# Mutating a minibinder against a PIN domain nuclease

The target is a PIN domain nuclease from a Cytophagales toxin-antitoxin system.

Target sequence: MPLLLDTHALLWFIGGDNQLSAQARKLIEDPSNRVMVSTISLVEMTIKIKLNKLSLKKPLNEIYRDIRSAFIEVLPISPSHLIEYQNVPLYAEHRDPFDRLIIATAVVEKPEVISLDPKFQYYKDLVDIRW

Starting binder, 90 residues: QDSEGMLLVRQAIRRAIKDGNEPAEVAVRAFRAAIEGYRREPEGFLEALREAFDRLRDRGLEGAEIIRLYRRVRAEQKSDAPDPDLEALL

Folding the sequences together gives this model.
């Protein structure tokens, strides 16, 4: 089963954070599941650290190594993802460009999206969300 | 078409990383999983071992330490799992 982690699910998994639900942990640990994170999440982390809106427990280079070591695929941004972004609705309550581009990626790639973010529920008719 | 050893190694490494284990402990758990996979499906062992080596290099372990840890775990498990040309996996 293909899984696409949002940025927080990724960080909670590799950091051992109990905010990751028992179901999400079990899905990510399952060796038969293809686990992905988008390059968009890496861009988001880089920008938010610079803006003091995200603080990591490890240097970013260690995060990258943990991702690779955990058999988590970093999915590059493709032209198809960018084209699909134009079809993602813009809600007044949710304008985060990183999250909306993750949604566009999920519409194209059709994974299960692993996210706790209640704002992702606006897109439940477009993508499958699990927590 | 992953072998049982591949699946066991992948699970062991994902769990060890989630648990915050240091690279040497990640290696020990990965090699225990590879040896268990050998017991279940011997023909998949070399592939699983190669995968473990690759991921442990990604963790920053030096090749000599990876080989030493495999041999230590193999001895501790009293396993007849192969001791192939391990430098070829580096």
């Amino acid at each position: 089963m293909p899984l696409l982690l949002d940025t927080h699910a990724l960080l909670w998994f590799i950091g051992g954070d109990n905010q990751l639900s028992a179901q999400a942990r079990k899905l990510i640990e399952d060796p038969s599941n293809r686990v992905m994170v988008s390059t968009i999440s890496l861009v988001e982390m880089t920008i938010k650290i610079k803006l003091n809106k995200l603080s990591l427990k490890k240097p970013l280079n260690e995060i990258y190594r943990d991702i690779r070591s955990a058999f988590i695929e970093v999915l590059p941004i493709s032209p198809s993802h960018l084209i699909e972004y134009q079809n993602v609705p813009l809600y007044a309550e949710h304008r985060d460009p990183f999250d909306r581009l993750i949604i566009a990626t999920a519409v194209v790639e059709k994974p299960e999206v692993i996210s706790l973010d209640p704002k992702f529920q606006y897109y439940k008719d477009l993508v499958d969300i699990r927590w | 078409q992953d072998s049982e050893g591949m699946l066991l190694v992948r699970q062991a490494i994902r769990r060890a990383i989630k648990d915050g284990n240091e690279p040497a402990e990640v290696a020990v758990r990965a090699f225990r999983a590879a040896i268990e996979g050998y017991r279940r499906e011997p023909e998949g062992f070399l592939e699983a071992l190669r995968e473990a080596f690759d991921r442990l290099r990604d963790r920053g372990l030096e090749g000599a330490e990876i080989i030493r840890l495999y041999r230590r775990v193999r001895a501790e498990q009293k396993s007849d799992a192969p001791d192939p040309d391990l430098e070829a996996l580096l």

The target's site includes helical residues F13, R25, E29 and R68 to A70, and loop residues P31 and F71. The binder faces it mainly with helix 1 (including positions 7 to 18) and helix 3 (including 47 to 58). All structures and effects on binding are computed, not measured. Each trial mutates the best design so far, initially the starting binder.

## Trial 1: R14->Y, I17->L, D58->E

Problem: Evaluate the effect of these mutations on affinity.

Solution: Predicted affinity decreases sharply, and no reliable pose emerges. Binder R14 originally hydrogen-bonds to the target backbone at I28, D30, N33, A70 and F71. Tyrosine cannot reproduce that network, a plausible but unisolated cause.

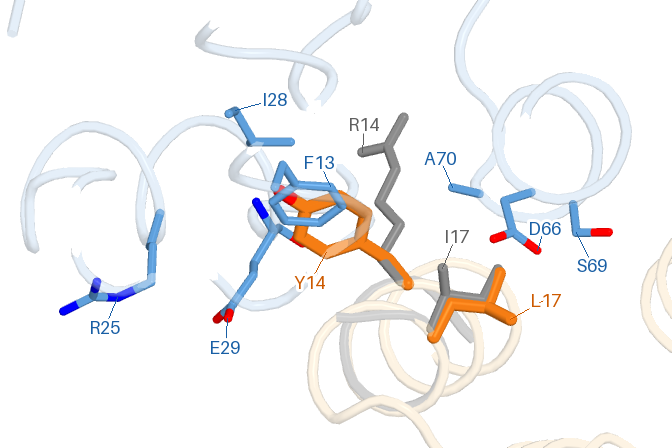
R14->Y and I17->L overlaid on the earlier pose near target E29 and A70, with old side chains gray, new ones orange and target residues blue. In every panel, a dashed line is a polar contact in that particular model; the text follows the consensus of the predictions, so the two can differ.

## Trial 2: L7->I, I17->H, K18->E

Problem: Could you assess whether this makes a better or worse binder?

Solution: A worse binder, as modelled. Binder E18 trades lysine's salt bridge with target E29 for one with R25, but E29's nearby negative charge may repel it. Binder H17 adds a hydrogen bond to target S69, while I7 still touches P31.

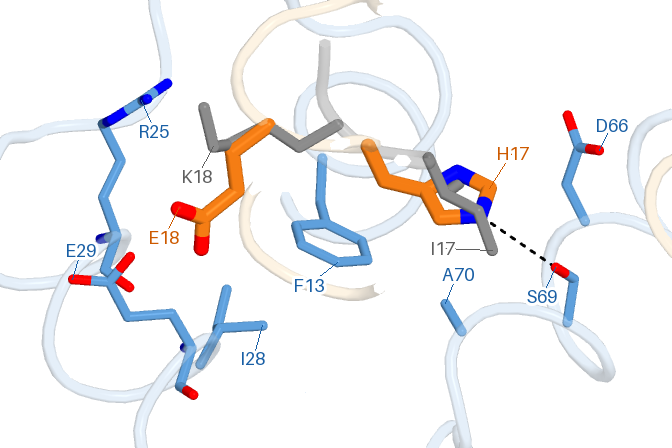
K18->E and I17->H near target R25, E29 and S69.

## Trial 3: R14->Y, R15->Y, D58->W

Problem: Is the effect on affinity positive, negative, or null?

Solution: Strongly negative in the prediction, with no dependable pose. The mutations remove the binder's backbone-binding arginine and its salt-bridge partners for target E29 and R68; any could matter.

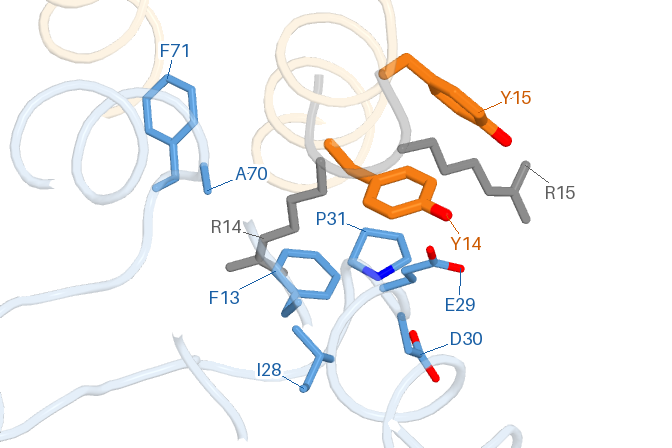
R14->Y and R15->Y near target E29, P31 and F71.

## Trial 4: R14->F, I17->V, R59->N

Problem: Say the binder carries these mutations. Gain, loss, or no real change in binding?

Solution: A large predicted loss, leaving placement uncertain. Phenylalanine lacks arginine's hydrogen-bond donors, and asparagine at binder loop position 59 cannot keep the salt bridge with target D66. Both may contribute.

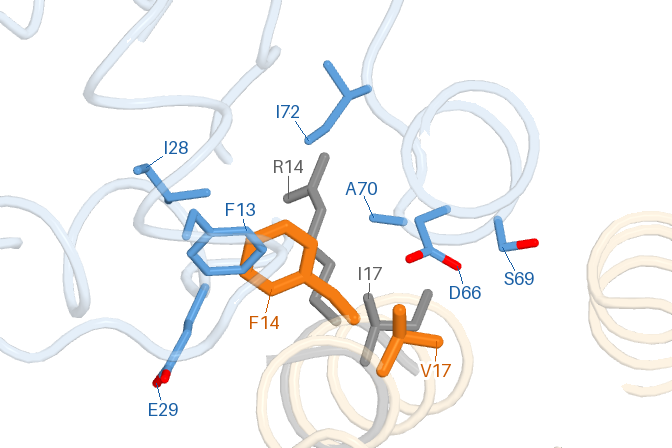
R14->F and I17->V overlaid on the earlier pose near target I28 and A70.

## Trial 5: I13->V, K18->R, D58->E

Problem: Identify the impact on binding strength.

Solution: Computed binding strength decreases. Binder V13 still touches target F71, and the salt bridges to target E29 and R68 survive. Binder R18, however, sits near target R25, suggesting repulsion.

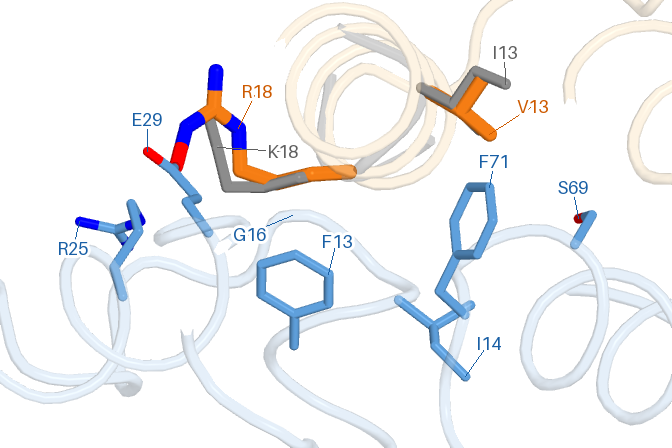
K18->R and I13->V near target R25, E29 and F71.

## Trial 6: R10->E, K18->F, E47->A

Problem: Evaluate how affinity responds.

Solution: Expected affinity falls steeply, without a credible pose. Binder R10 had hydrogen-bonded to target P31's backbone, and K18 had paired with target E29. Their replacement seems likelier to matter than that of E47, which lacked steady contact.

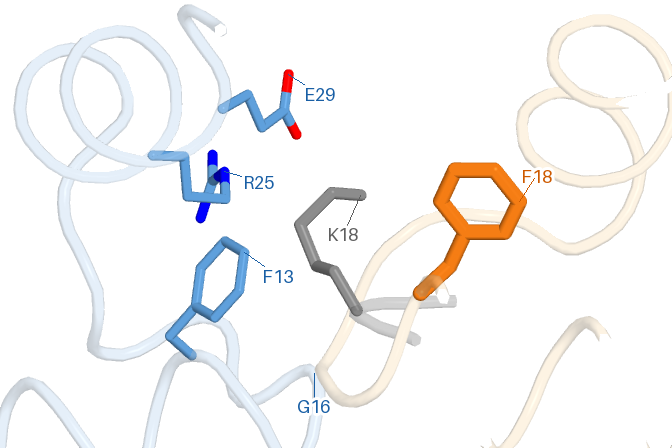
K18->F overlaid on the earlier pose near target F13, R25 and E29.

## Trial 7: L7->I, R10->V, I17->V

Problem: Would you expect a better or worse binder?

Solution: A much worse binder is predicted, with no settled pose. Valine may be too short to reach target P31 and F71 as binder R10 did, and added beta-branching may weaken helix 1.

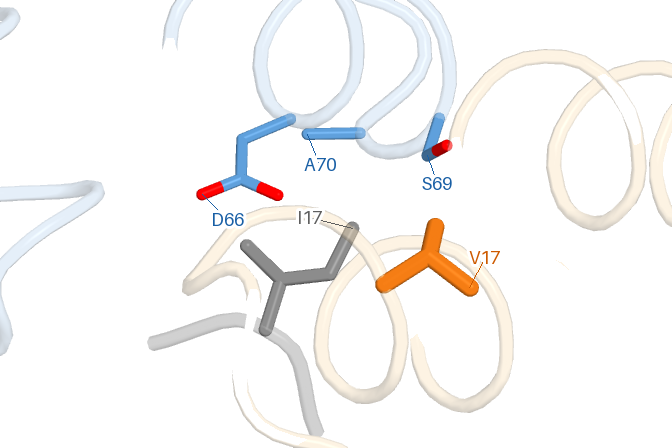
I17->V overlaid on the earlier pose near target D66, S69 and A70.

## Trial 8: L7->M, I17->R, K18->L

Problem: Is the change in affinity positive, negative, or null?

Solution: Strongly negative, as computed, and the pose is unresolved. Binder I17 had rested against target S69 and A70, where a long, charged arginine may fit poorly. Leucine also forfeits polar bonding to target E29.

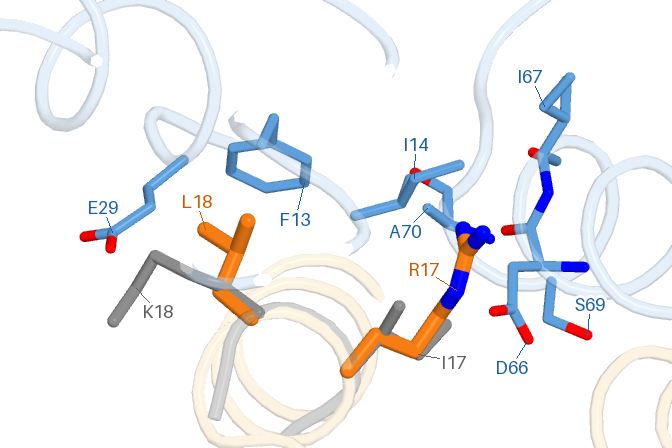
I17->R and K18->L overlaid on the earlier pose near target E29 and A70.

## Trial 9: R14->E, I17->Y, E51->D

Problem: Say these mutations go in. Gain, loss, or no real change?

Solution: A large loss of modelled binding, with no trustworthy pose. Glutamate cannot donate binder R14's hydrogen bonds to the target backbone, though the bulky Y17 could also interfere.

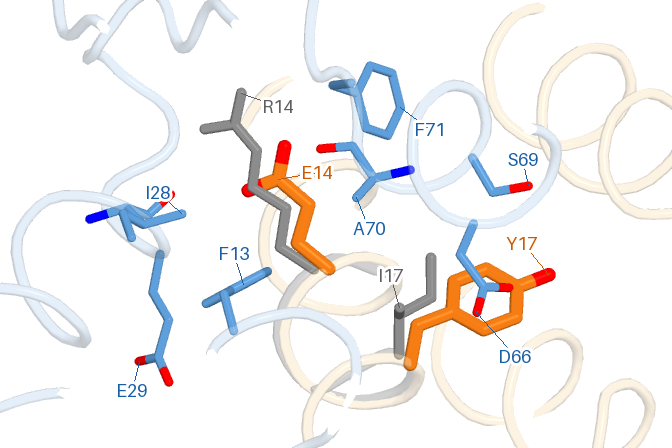
R14->E and I17->Y overlaid on the earlier pose near target E29 and A70.

## Trial 10: R10->K, K18->S, R59->S

Problem: Identify what happens to binding strength.

Solution: Predicted binding strength increases greatly, making this the best design so far. Binder S18 hydrogen-bonds to target R25 and E29, so a small neutral hydroxyl may suit these opposite charges better than lysine. Binder K10 preserves arginine's contacts, S59 gives up the salt bridge with target D66, and R55 gains a backbone hydrogen bond to target S69. All three mutations carry forward, their contributions unseparated.

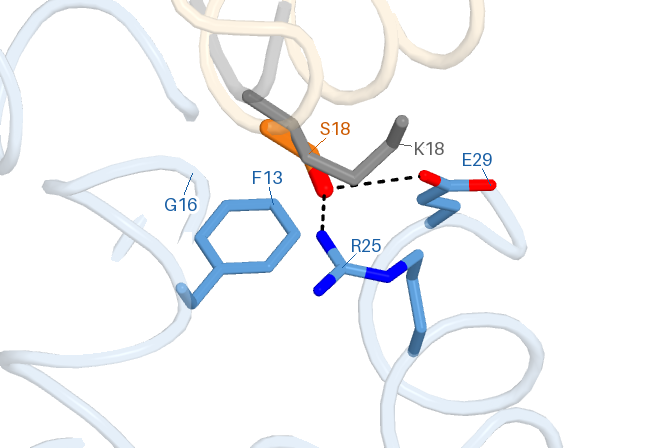
K18->S near target F13, R25 and E29.

## Trial 11: Q11->E, R15->P, R55->E

Problem: Evaluate the effect on affinity for the target.

Solution: Computed affinity decreases sharply. Binder P15 loses the salt bridge with target E29 and may distort helix 1. Binder E55 still touches target F71 but loses hydrogen bonds to R68 and S69.

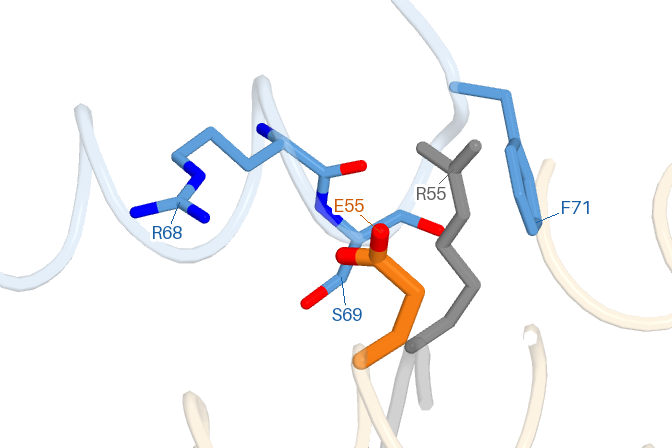
R55->E near target R68, S69 and F71.

## Trial 12: L7->F, R14->M, E51->S

Problem: Could you judge whether the binder becomes better or worse?

Solution: Far worse, by prediction. Binder M14 occupies arginine's place without its hydrogen bonds to the target backbone, suggesting that packing alone is insufficient. Binder F7 still meets target P31, while S51 only grazes F71.

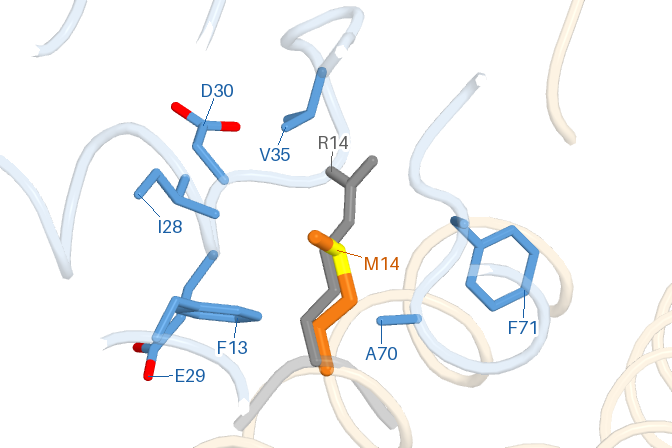
R14->M near target I28, E29, A70 and F71.

## Trial 13: K10->M, S18->H, R55->E

Problem: Is the effect on affinity positive, negative, or null?

Solution: Strongly negative, as modelled. Binder M10 loses contact with target P31, and H18 loses serine's hydrogen bond to target E29. A new salt bridge from binder E55 to target R68 apparently cannot compensate.

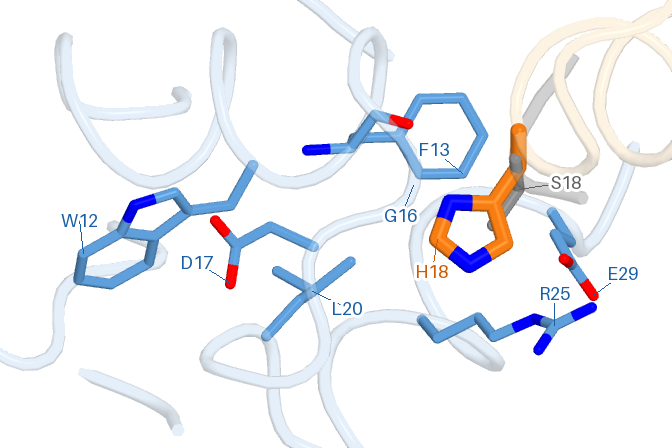
S18->H near target F13, G16 and R25.

## Trial 14: I13->F, V28->A, D58->S

Problem: Suppose these mutations are made. Gain, loss, or no real change in binding?

Solution: A predicted gain, and all three carry forward in the best design so far. Binder F13 reaches target S69 as well as F71. This broader packing may outweigh losing D58's salt bridge with target R68 and hydrogen bonds from binder K10 and R55. Binder position 28 makes no steady contact, and no mutation is tested alone.

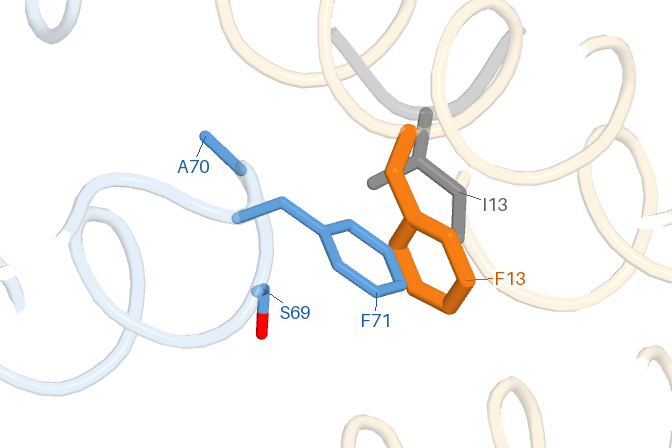
I13->F near target S69, A70 and F71.

## Trial 15: K10->W, R55->Y, S58->W

Problem: Identify the impact of these aromatics on binding strength.

Solution: Expected binding strength decreases greatly. The rings touch target P31, R68 and F71, but binder position 55 loses target S69, and binder D54 loses its salt bridge with target R68. Added bulk may disturb this polar edge.

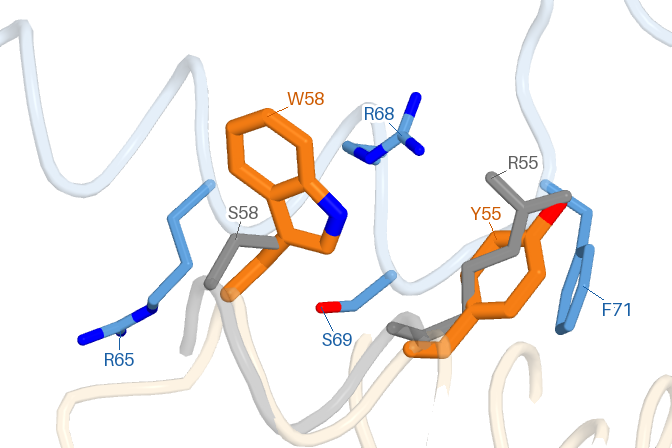
R55->Y and S58->W near target R68, S69 and F71.

## Trial 16: R15->I, E22->P, S59->A

Problem: Evaluate the consequence for affinity.

Solution: Predicted affinity drops steeply. Binder I15 cannot form arginine's salt bridge with target E29, A59 loses a backbone hydrogen bond to target R65, and D54's bridge to target R68 disappears. These losses may add up; P22, away from the interface, could also alter its loop.

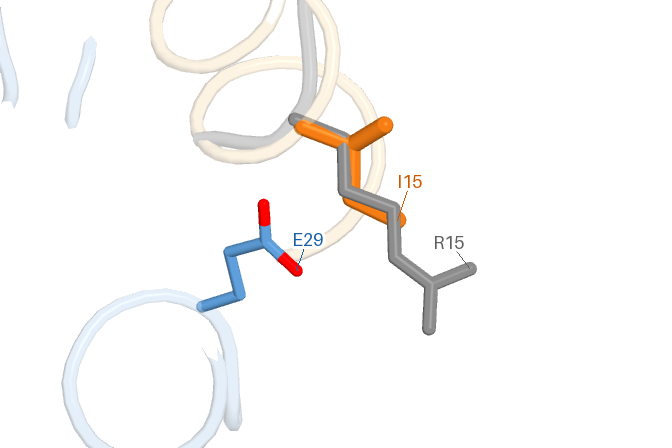
R15->I near target E29.

## Trial 17: Q11->R, S59->R, Q77->A

Problem: Could you assess whether this yields a better or worse binder?

Solution: Neither; predicted binding stays comparable, and the mutations are not kept. Binder R59 exchanges a backbone hydrogen bond to target R65 for bonds with D66 and S69, perhaps an even trade. Binder R11 still touches target P31, and position 77 makes no steady contact.

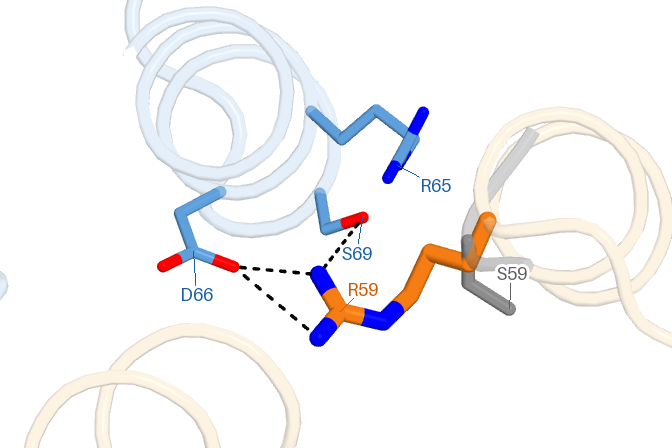
S59->R near target R65, D66 and S69.

## What this target wants

The best design overall comes from trial 14 and is predicted to bind far better than the start. It carries R10->K, I13->F, K18->S, V28->A, D58->S and R59->S.

Final sequence: QDSEGMLLVKQAFRRAISDGNEPAEVAARAFRAAIEGYRREPEGFLEALREAFDRLRSSGLEGAEIIRLYRRVRAEQKSDAPDPDLEALL

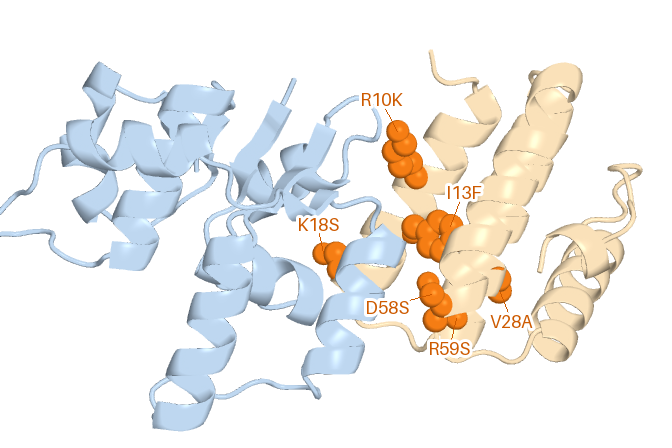
The final complex, with the target pale blue, the binder pale orange and side chains differing from the start as orange spheres.

The predictions favor an interface carried by binder helix 1: arginine at 14 to hydrogen-bond with the target backbone, arginine at 15 to pair with target E29, and lysine or arginine at 10 against target P31 and F71. They also favor designs with phenylalanine at 13 beside target F71, isoleucine at 17 against target S69, and a small, polar serine at 18 near target R25. On helix 3, binder D54 and R55 engage target R68 and its neighbors, while salt bridges from positions 58 and 59 appear dispensable.

Because mutations come in groups, these preferences are inferences. The predictions argue against replacing binder R14 or R15, placing charged or bulky residues at 18, putting glutamate at 55, or crowding 55 and 58 with aromatics.